# Shaping a minibinder for a Paracoccus cupin

Aromatic side chains favor burial, while charged groups resist leaving water unless they find a partner. This site on a cupin domain-containing protein from Paracoccus presents both, and a 93-residue minibinder must accommodate them side by side. All structures and binding effects here come from evaluating computer-built interfaces, not from measurement.

Target sequence: MQAIIHKGELHKFDERGFEQLFASNGWTNAWVNGVFEYDHYHTNTHEVLGCYAGHARIRFGGPQGEVVELEAGDVVVIPAGLAHCRLDASPEFGVVGAYPDGAEPDLKRGPGEALDLPRPEADPALGPGRGFAG

Starting binder: MSVEQEFREVGDKLTKAILDNAENEEHYAIGAAVMAFAHKMLPAYRRRRGMRGRKRRLARRFRRFIRRHRRFFRRRGLLPRALRLLRLMRLLI

Computed backbone of the complex, before any changes:
């Protein structure tokens, strides 16, 4: 499994804009923060992050995983079980996080787990039948 | 450093310390709960009606959470950090 990245489409969105977009597609329980600097993952839900400010390098899939550069306007959809951690970030780096149906995520540390949680009917940014929901 | 920045830092470090020494599912659940409290204090939309009341309820819920798990926090030397996070929550109200 791998993260799905929507590059650059929303570079003018602020915290509220990302929250509203994600909620319109059924992804709620939104928060604002950074990304933990250690490998972590959620087993009970998928997660979306919308970068509203700054930039960061995020590693997906544990120590041997792929490093992705995330910048303002980018969205990443993280399947349940996929480990992620922030390698570095600009001082202003910030993301909005949200979850399908407003799930309350658990929290695990480590390289991840192979999971196959059902995907919701809508991608958090692209809507029904697209991206993560395709 | 702002109160928000300090809150994020203390919350992240407390969560990490809980997970570094987690021995069972209850310990992982304690870590996830601390993360949830921190996230709910810093919602994506900062200027919403009723936010002060919601933040007060959240701080009271976190205080009760610390008391419920007091032995866990004490045995790991994390009680001072948990109480510091609660004080920072109160400053964010």
């Amino acid at each position: 499994m791998q993260a799905i990245i929507h590059k650059g489409e929303l570079h003018k969105f602020d915290e509220r804009g990302f929250e509203q977009l994600f909620a319109s597609n059924g992804w709620t329980n939104a928060w604002v923060n950074g990304v933990f600097e250690y490998d972590h993952y959620h087993t009970n839900t998928h997660e979306v992050l919308g970068c509203y400010a700054g930039h960061a390098r995020i590693r997906f899939g544990g120590p041997q995983g792929e490093v992705v550069e995330l910048e303002a306007g980018d969205v990443v959809v993280i399947p349940a079980g996929l480990a992620h951690c922030r390698l570095d970030a600009s001082p202003e780096f910030g993301v909005v996080g949200a979850y399908p149906d407003g799930a309350e995520p658990d929290l695990k540390r480590g390289p991840g787990e192979a999971l196959d949680l059902p995907r919701p009917e809508a991608d958090p940014a692209l809507g029904p039948g697209r991206g993560f929901a395709g | 450093m702002s109160v928000e920045q300090e809150f994020r830092e203390v919350g992240d470090k407390l969560t990490k310390a809980i997970l570094d020494n987690a021995e069972n599912e209850e310990h992982y659940a304690i870590g996830a709960a601390v993360m949830a409290f921190a996230h709910k204090m810093l919602p994506a939309y900062r200027r919403r009606r009723g936010m002060r009341g919601r933040k007060r309820r959240l701080a009271r819920r976190f205080r009760r959470f610390i008391r419920r798990h007091r032995r866990f926090f004490r045995r790991r030397g994390l009680l001072p950090r948990a109480l510091r996070l609660l004080r920072l929550m109160r400053l964010l109200i």

Each mutant carries substitutions in the binder and is compared with the baseline, the best design so far.

## 1. R8F

Problem: What does R8F do in helix 1?

Solution: It is computed to be strongly unfavorable. R8 rests against target N33, whereas the mutant has no reliable placement. Phenylalanine may suit that polar neighbor poorly.

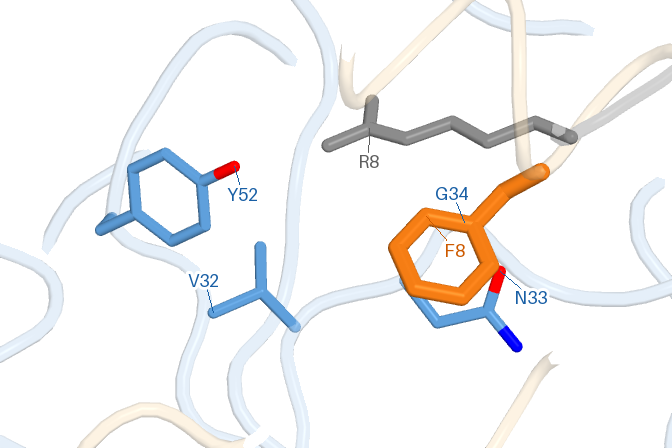
R8F near target N33, with the old side chain gray, the new one orange and target residues blue. The close-ups each come from a single predicted structure, whose polar contacts are dashed; the discussion ignores those that don't recur across predictions.

## 2. M35R+R46H

Problem: How does M35R+R46H fare in helix 2?

Solution: The modelled interaction gets much weaker, and no convincing complex emerges. M35 nestles among target F36, H42, P105 and L107, while R46 forms a salt bridge with target E15. Burying a charge or losing that bridge could each be responsible.

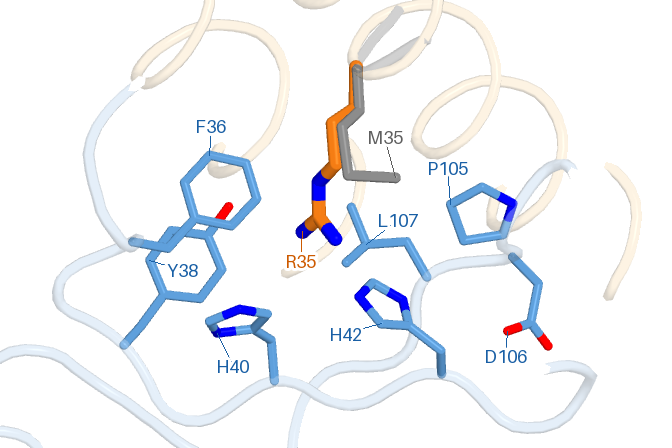
M35R overlaid on the earlier pose, among target F36, H42, P105 and L107.

## 3. A36R

Problem: What follows from lengthening a helix 2 side chain with A36R?

Solution: The modelled interaction gets much stronger. Alanine only grazes target E104; arginine lies along target E104 and P105 and hydrogen-bonds to the latter's backbone. Its reach and charge plausibly suit this acidic loop. Binder A32 also gains contact with target L107. A36R joins the baseline.

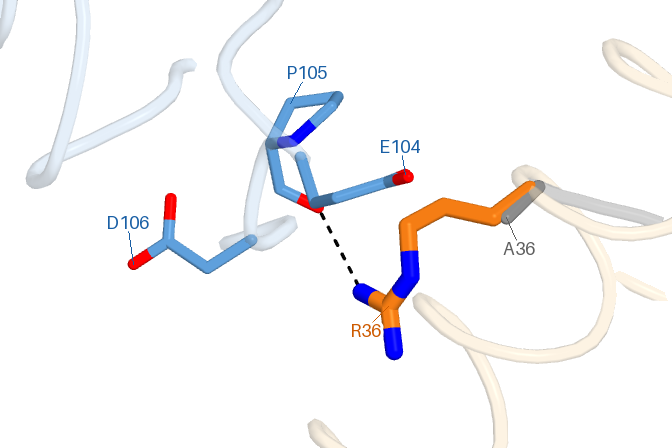
A36R beside target E104, P105 and D106.

## 4. E25F

Problem: What happens when E25F replaces a helix 2 acid with a ring?

Solution: The computed effect is highly unfavorable, leaving the binder's position uncertain. E25 pairs with target K108 in a salt bridge that phenylalanine cannot make, a likely cause.

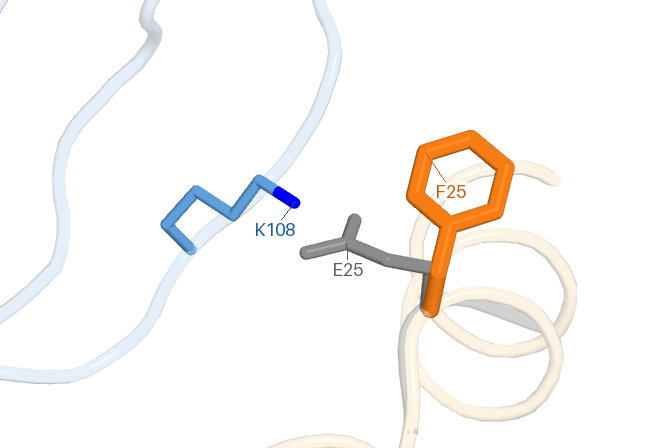
E25F overlaid on the earlier pose, near target K108.

## 5. R8Q+D20W

Problem: How does R8Q+D20W, in helix 1, compare?

Solution: The modelled interaction weakens sharply, with no dependable arrangement. In the baseline, R8 touches target N33 and D20 bridges to target R109. Tryptophan cannot keep that charge pair, though either substitution may contribute.

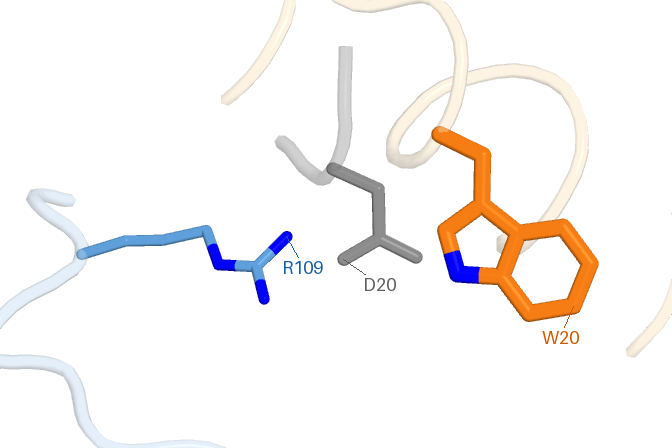
D20W near target R109.

## 6. A38S+P43H

Problem: What does A38S+P43H do in helix 2?

Solution: It is computed to be favorable. Position 38 makes no lasting target contact either way. P43 only skims the target, but H43 packs against target E19, A30 and W31 and hydrogen-bonds to E19. Binder R8 gains a hydrogen bond to target N33, while binder L42 and A44 lose contacts. Histidine seems the likelier contributor but is not tested alone. Both substitutions carry forward.

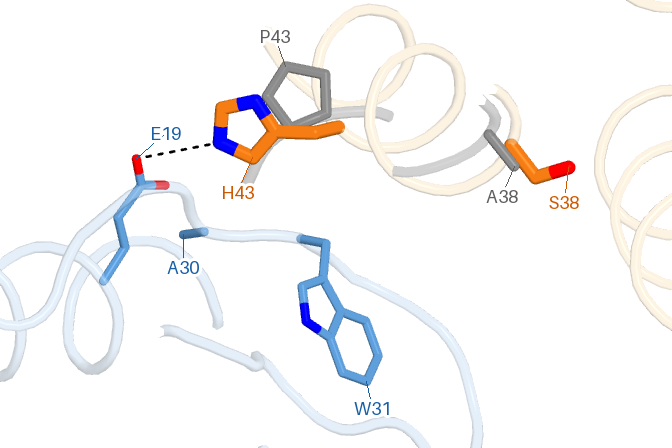
A38S+P43H with target E19, A30 and W31.

## 7. H39D

Problem: What is the effect of H39D in helix 2?

Solution: The modelled interaction becomes far weaker, and the binder cannot be placed reliably. H39 leans on target W31; a short, charged aspartate is probably a poor partner for that ring.

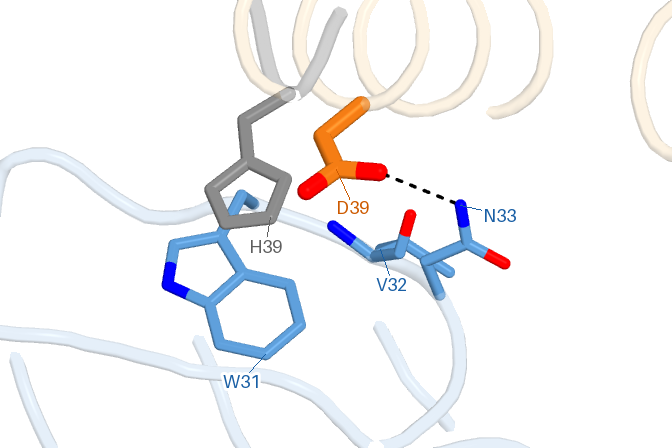
H39D beside target W31, V32 and N33.

## 8. D20L+K40Q

Problem: D20L+K40Q removes a charge from each contacting helix. What results?

Solution: The pair is computed to be very unfavorable and yields no trustworthy complex. Neutral replacements cannot keep the salt bridges from D20 to target R109 and from K40 to target E104. Their separate costs are unknown.

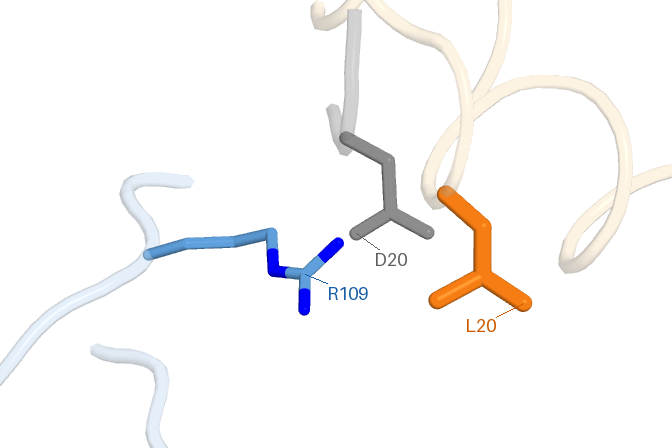
D20L near target R109.

## 9. D12E+L42R

Problem: How does D12E+L42R, spanning helices 1 and 2, fare?

Solution: The modelled interaction gets much weaker. E12 keeps D12's contact with target F36 and hydrogen-bonds to the backbone of target E37, but approaches that residue's negative charge. R42 hydrogen-bonds to target V32 and N33, which leucine only brushes. Repulsion, or packing lost at binder L19 and H43, may outweigh these gains.

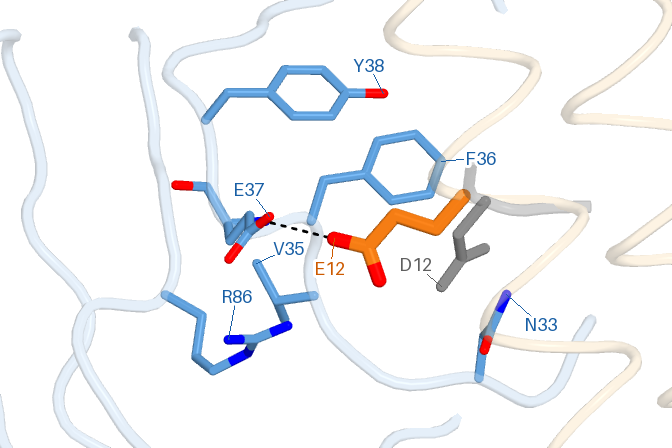
D12E near target F36 and E37.

## 10. R8L+R47G

Problem: What happens when R8L+R47G replaces an arginine in each of these helices?

Solution: The change is computed to be strongly unfavorable. L8 still touches target N33 but loses the hydrogen bond. G47 removes a like charge near target R16, yet glycine may destabilize the helix. Either cost could dominate.

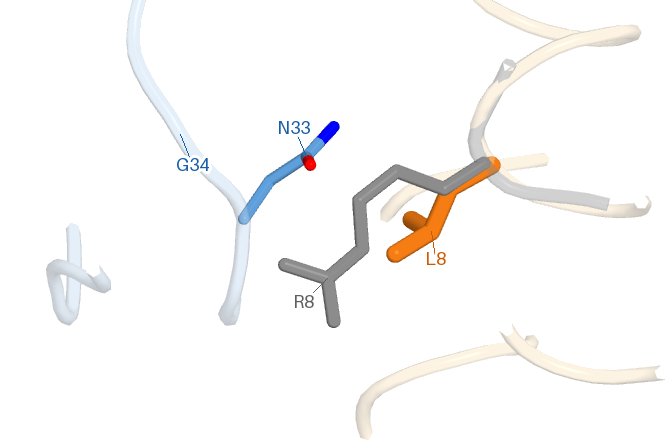
R8L beside target N33 and G34.

## 11. K16M+H43G

Problem: How does K16M+H43G compare?

Solution: The modelled interaction gets weaker. In helix 1, M16 keeps lysine's packing against target Y38 without its charge near target R109. G43, however, gives up histidine's contacts with target E19, A30 and W31, which may outweigh any relief.

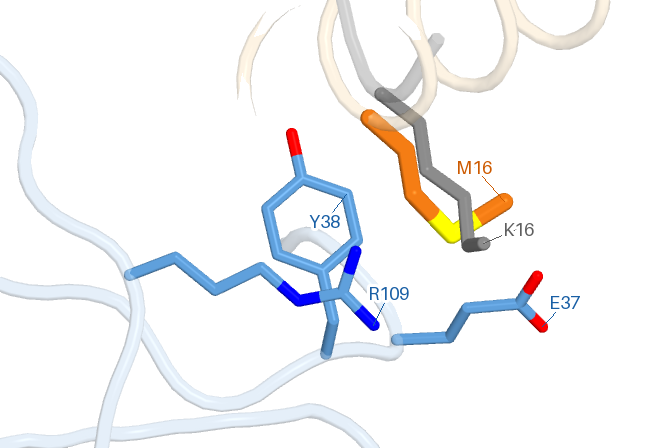
K16M with target E37, Y38 and R109.

## 12. Y28I+R46K

Problem: What does Y28I+R46K do in helix 2?

Solution: Its computed effect is very unfavorable. Y28 lightly touches target L107 and K108, whereas I28 meets target R109; K46 preserves the salt bridge to target E15. Binder R8 and D12 lose packing as other contacts form, suggesting a shifted helix 1, but the contacts offer no clear explanation.

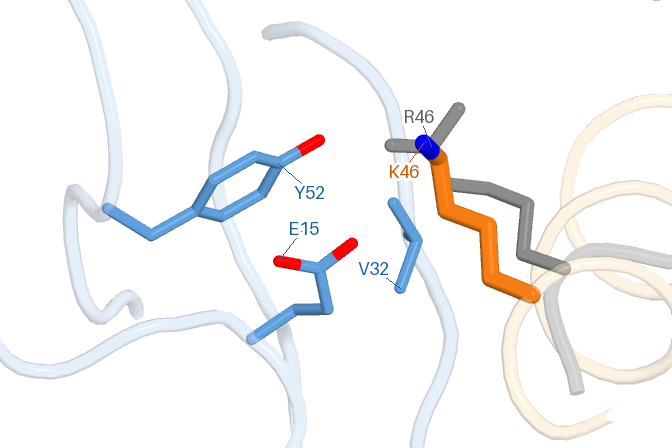
R46K with target E15, V32 and Y52.

## 13. M35S

Problem: What follows from shortening a helix 2 side chain with M35S?

Solution: The modelled interaction weakens greatly, with no credible bound arrangement. Serine is too small to span target F36, H42, P105 and L107 as methionine does. Alongside the earlier arginine mutant, this suggests a need for nonpolar bulk.

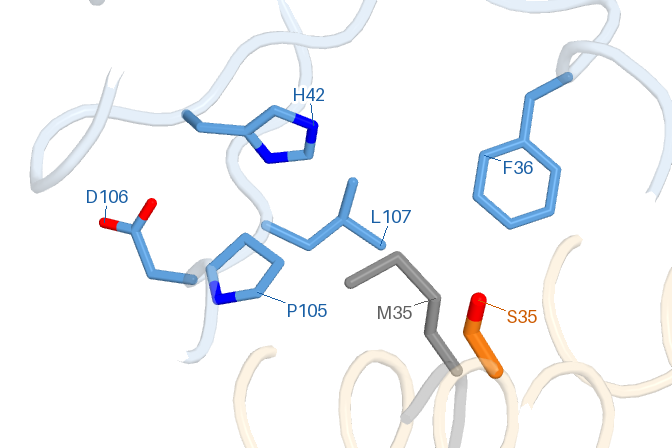
M35S among target F36, H42, P105 and L107.

## 14. D12I+K16Q

Problem: How does D12I+K16Q fare in helix 1?

Solution: It is computed to be highly unfavorable. Packing against target F36 and Y38 persists, and Q16 adds a hydrogen bond to the backbone of target E37. Binder R8 switches hydrogen-bond partners, and binder A32 loses target L107. These modest changes do not explain so large a loss.

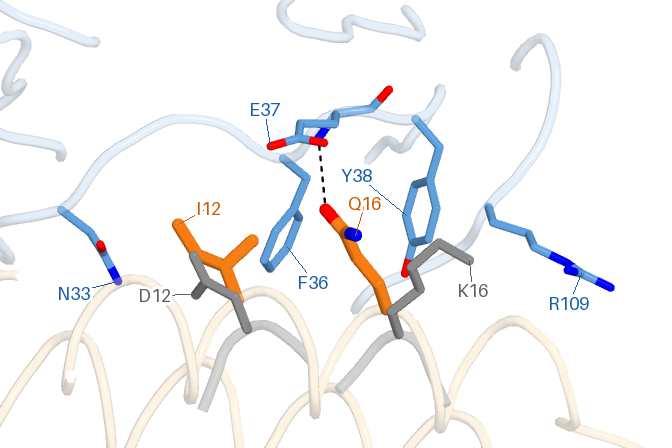
D12I+K16Q with target F36, E37 and Y38.

## 15. L42N+H43Y

Problem: What is the effect of L42N+H43Y in helix 2?

Solution: The modelled interaction gets stronger. Where leucine makes only glancing contact, N42 hydrogen-bonds to target N33 and the backbone of target V32. Y43 keeps histidine's contacts and adds packing against target V32. Binder H39 also gains hydrogen bonds to this strand. The closer fit may offset losses elsewhere, including binder K40's bridge to target E104. Both substitutions enter the baseline, their individual contributions unresolved.

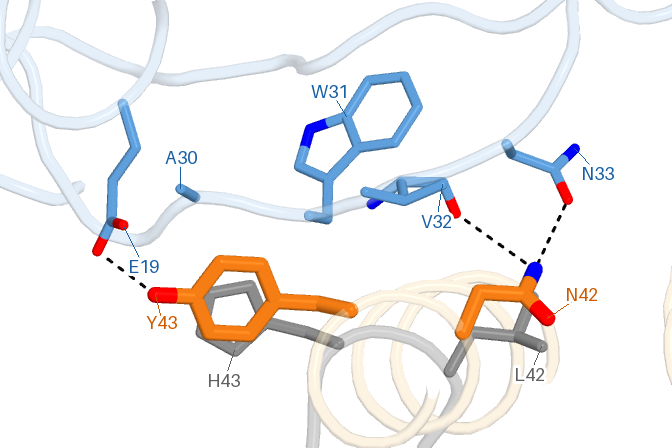
L42N+H43Y with target E19, A30, W31, V32 and N33.

## 16. A32T

Problem: What happens when A32T adds a branched side chain to helix 2?

Solution: The substitution is computed to be strongly unfavorable. Both residues touch target D106, but binder M35 now loses target H42 and P105, and binder L19 loses target Y38. The extra bulk may disturb neighboring packing.

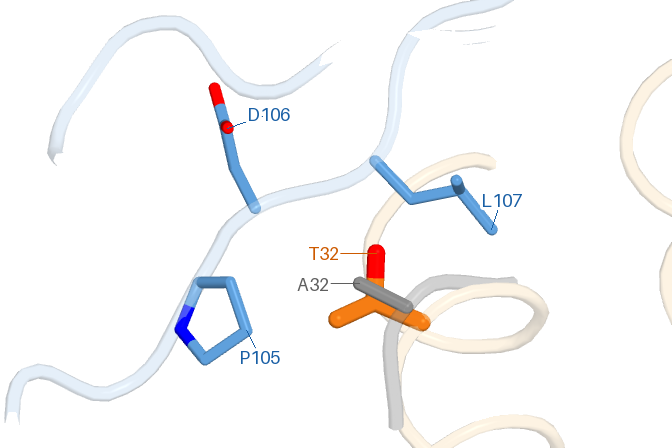
A32T beside target P105, D106 and L107.

## What the predictions favor

The best design carries A36R+A38S+L42N+P43Y relative to the start. Its modelled interaction is much stronger, and its interface is confidently predicted.

Final binder: MSVEQEFREVGDKLTKAILDNAENEEHYAIGAAVMRFSHKMNYAYRRRRGMRGRKRRLARRFRRFIRRHRRFFRRRGLLPRALRLLRLMRLLI

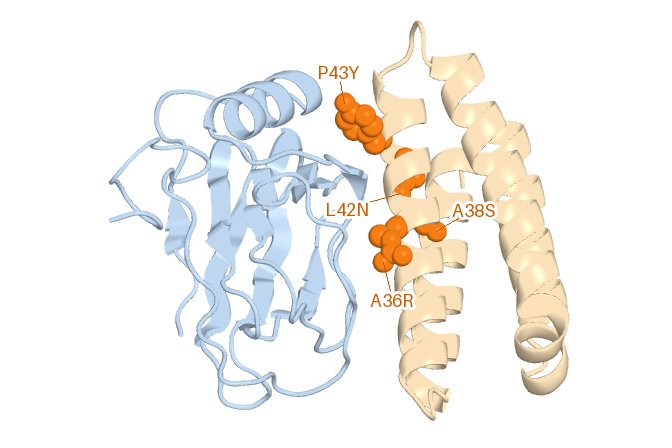
The final complex, with the target pale blue, the binder pale orange and side chains that differ from the start as orange spheres.

The predictions favor a nonpolar center, with binder M35 and L19 covering the patch around target F36, Y38 and L107, and a small residue at binder position 32. Around it they favor complementary charges: binder D20 and E25 opposite target R109 and K108, and binder R36 and R46 opposite target E104 and E15.

Along the target strand from W31 to N33, they favor rings at binder positions 39 and 43 and hydrogen-bonding side chains such as binder R8 and N42. Evidence for positions 20, 42, 43 and 46 comes from paired substitutions, and for L19 from contacts alone.

They disfavor a charged or small polar residue at binder position 35, threonine at 32, aspartate at 39 and phenylalanine at 8 or 25. New hydrogen bonds alone do not ensure a predicted gain, so each should be weighed against the packing lost elsewhere.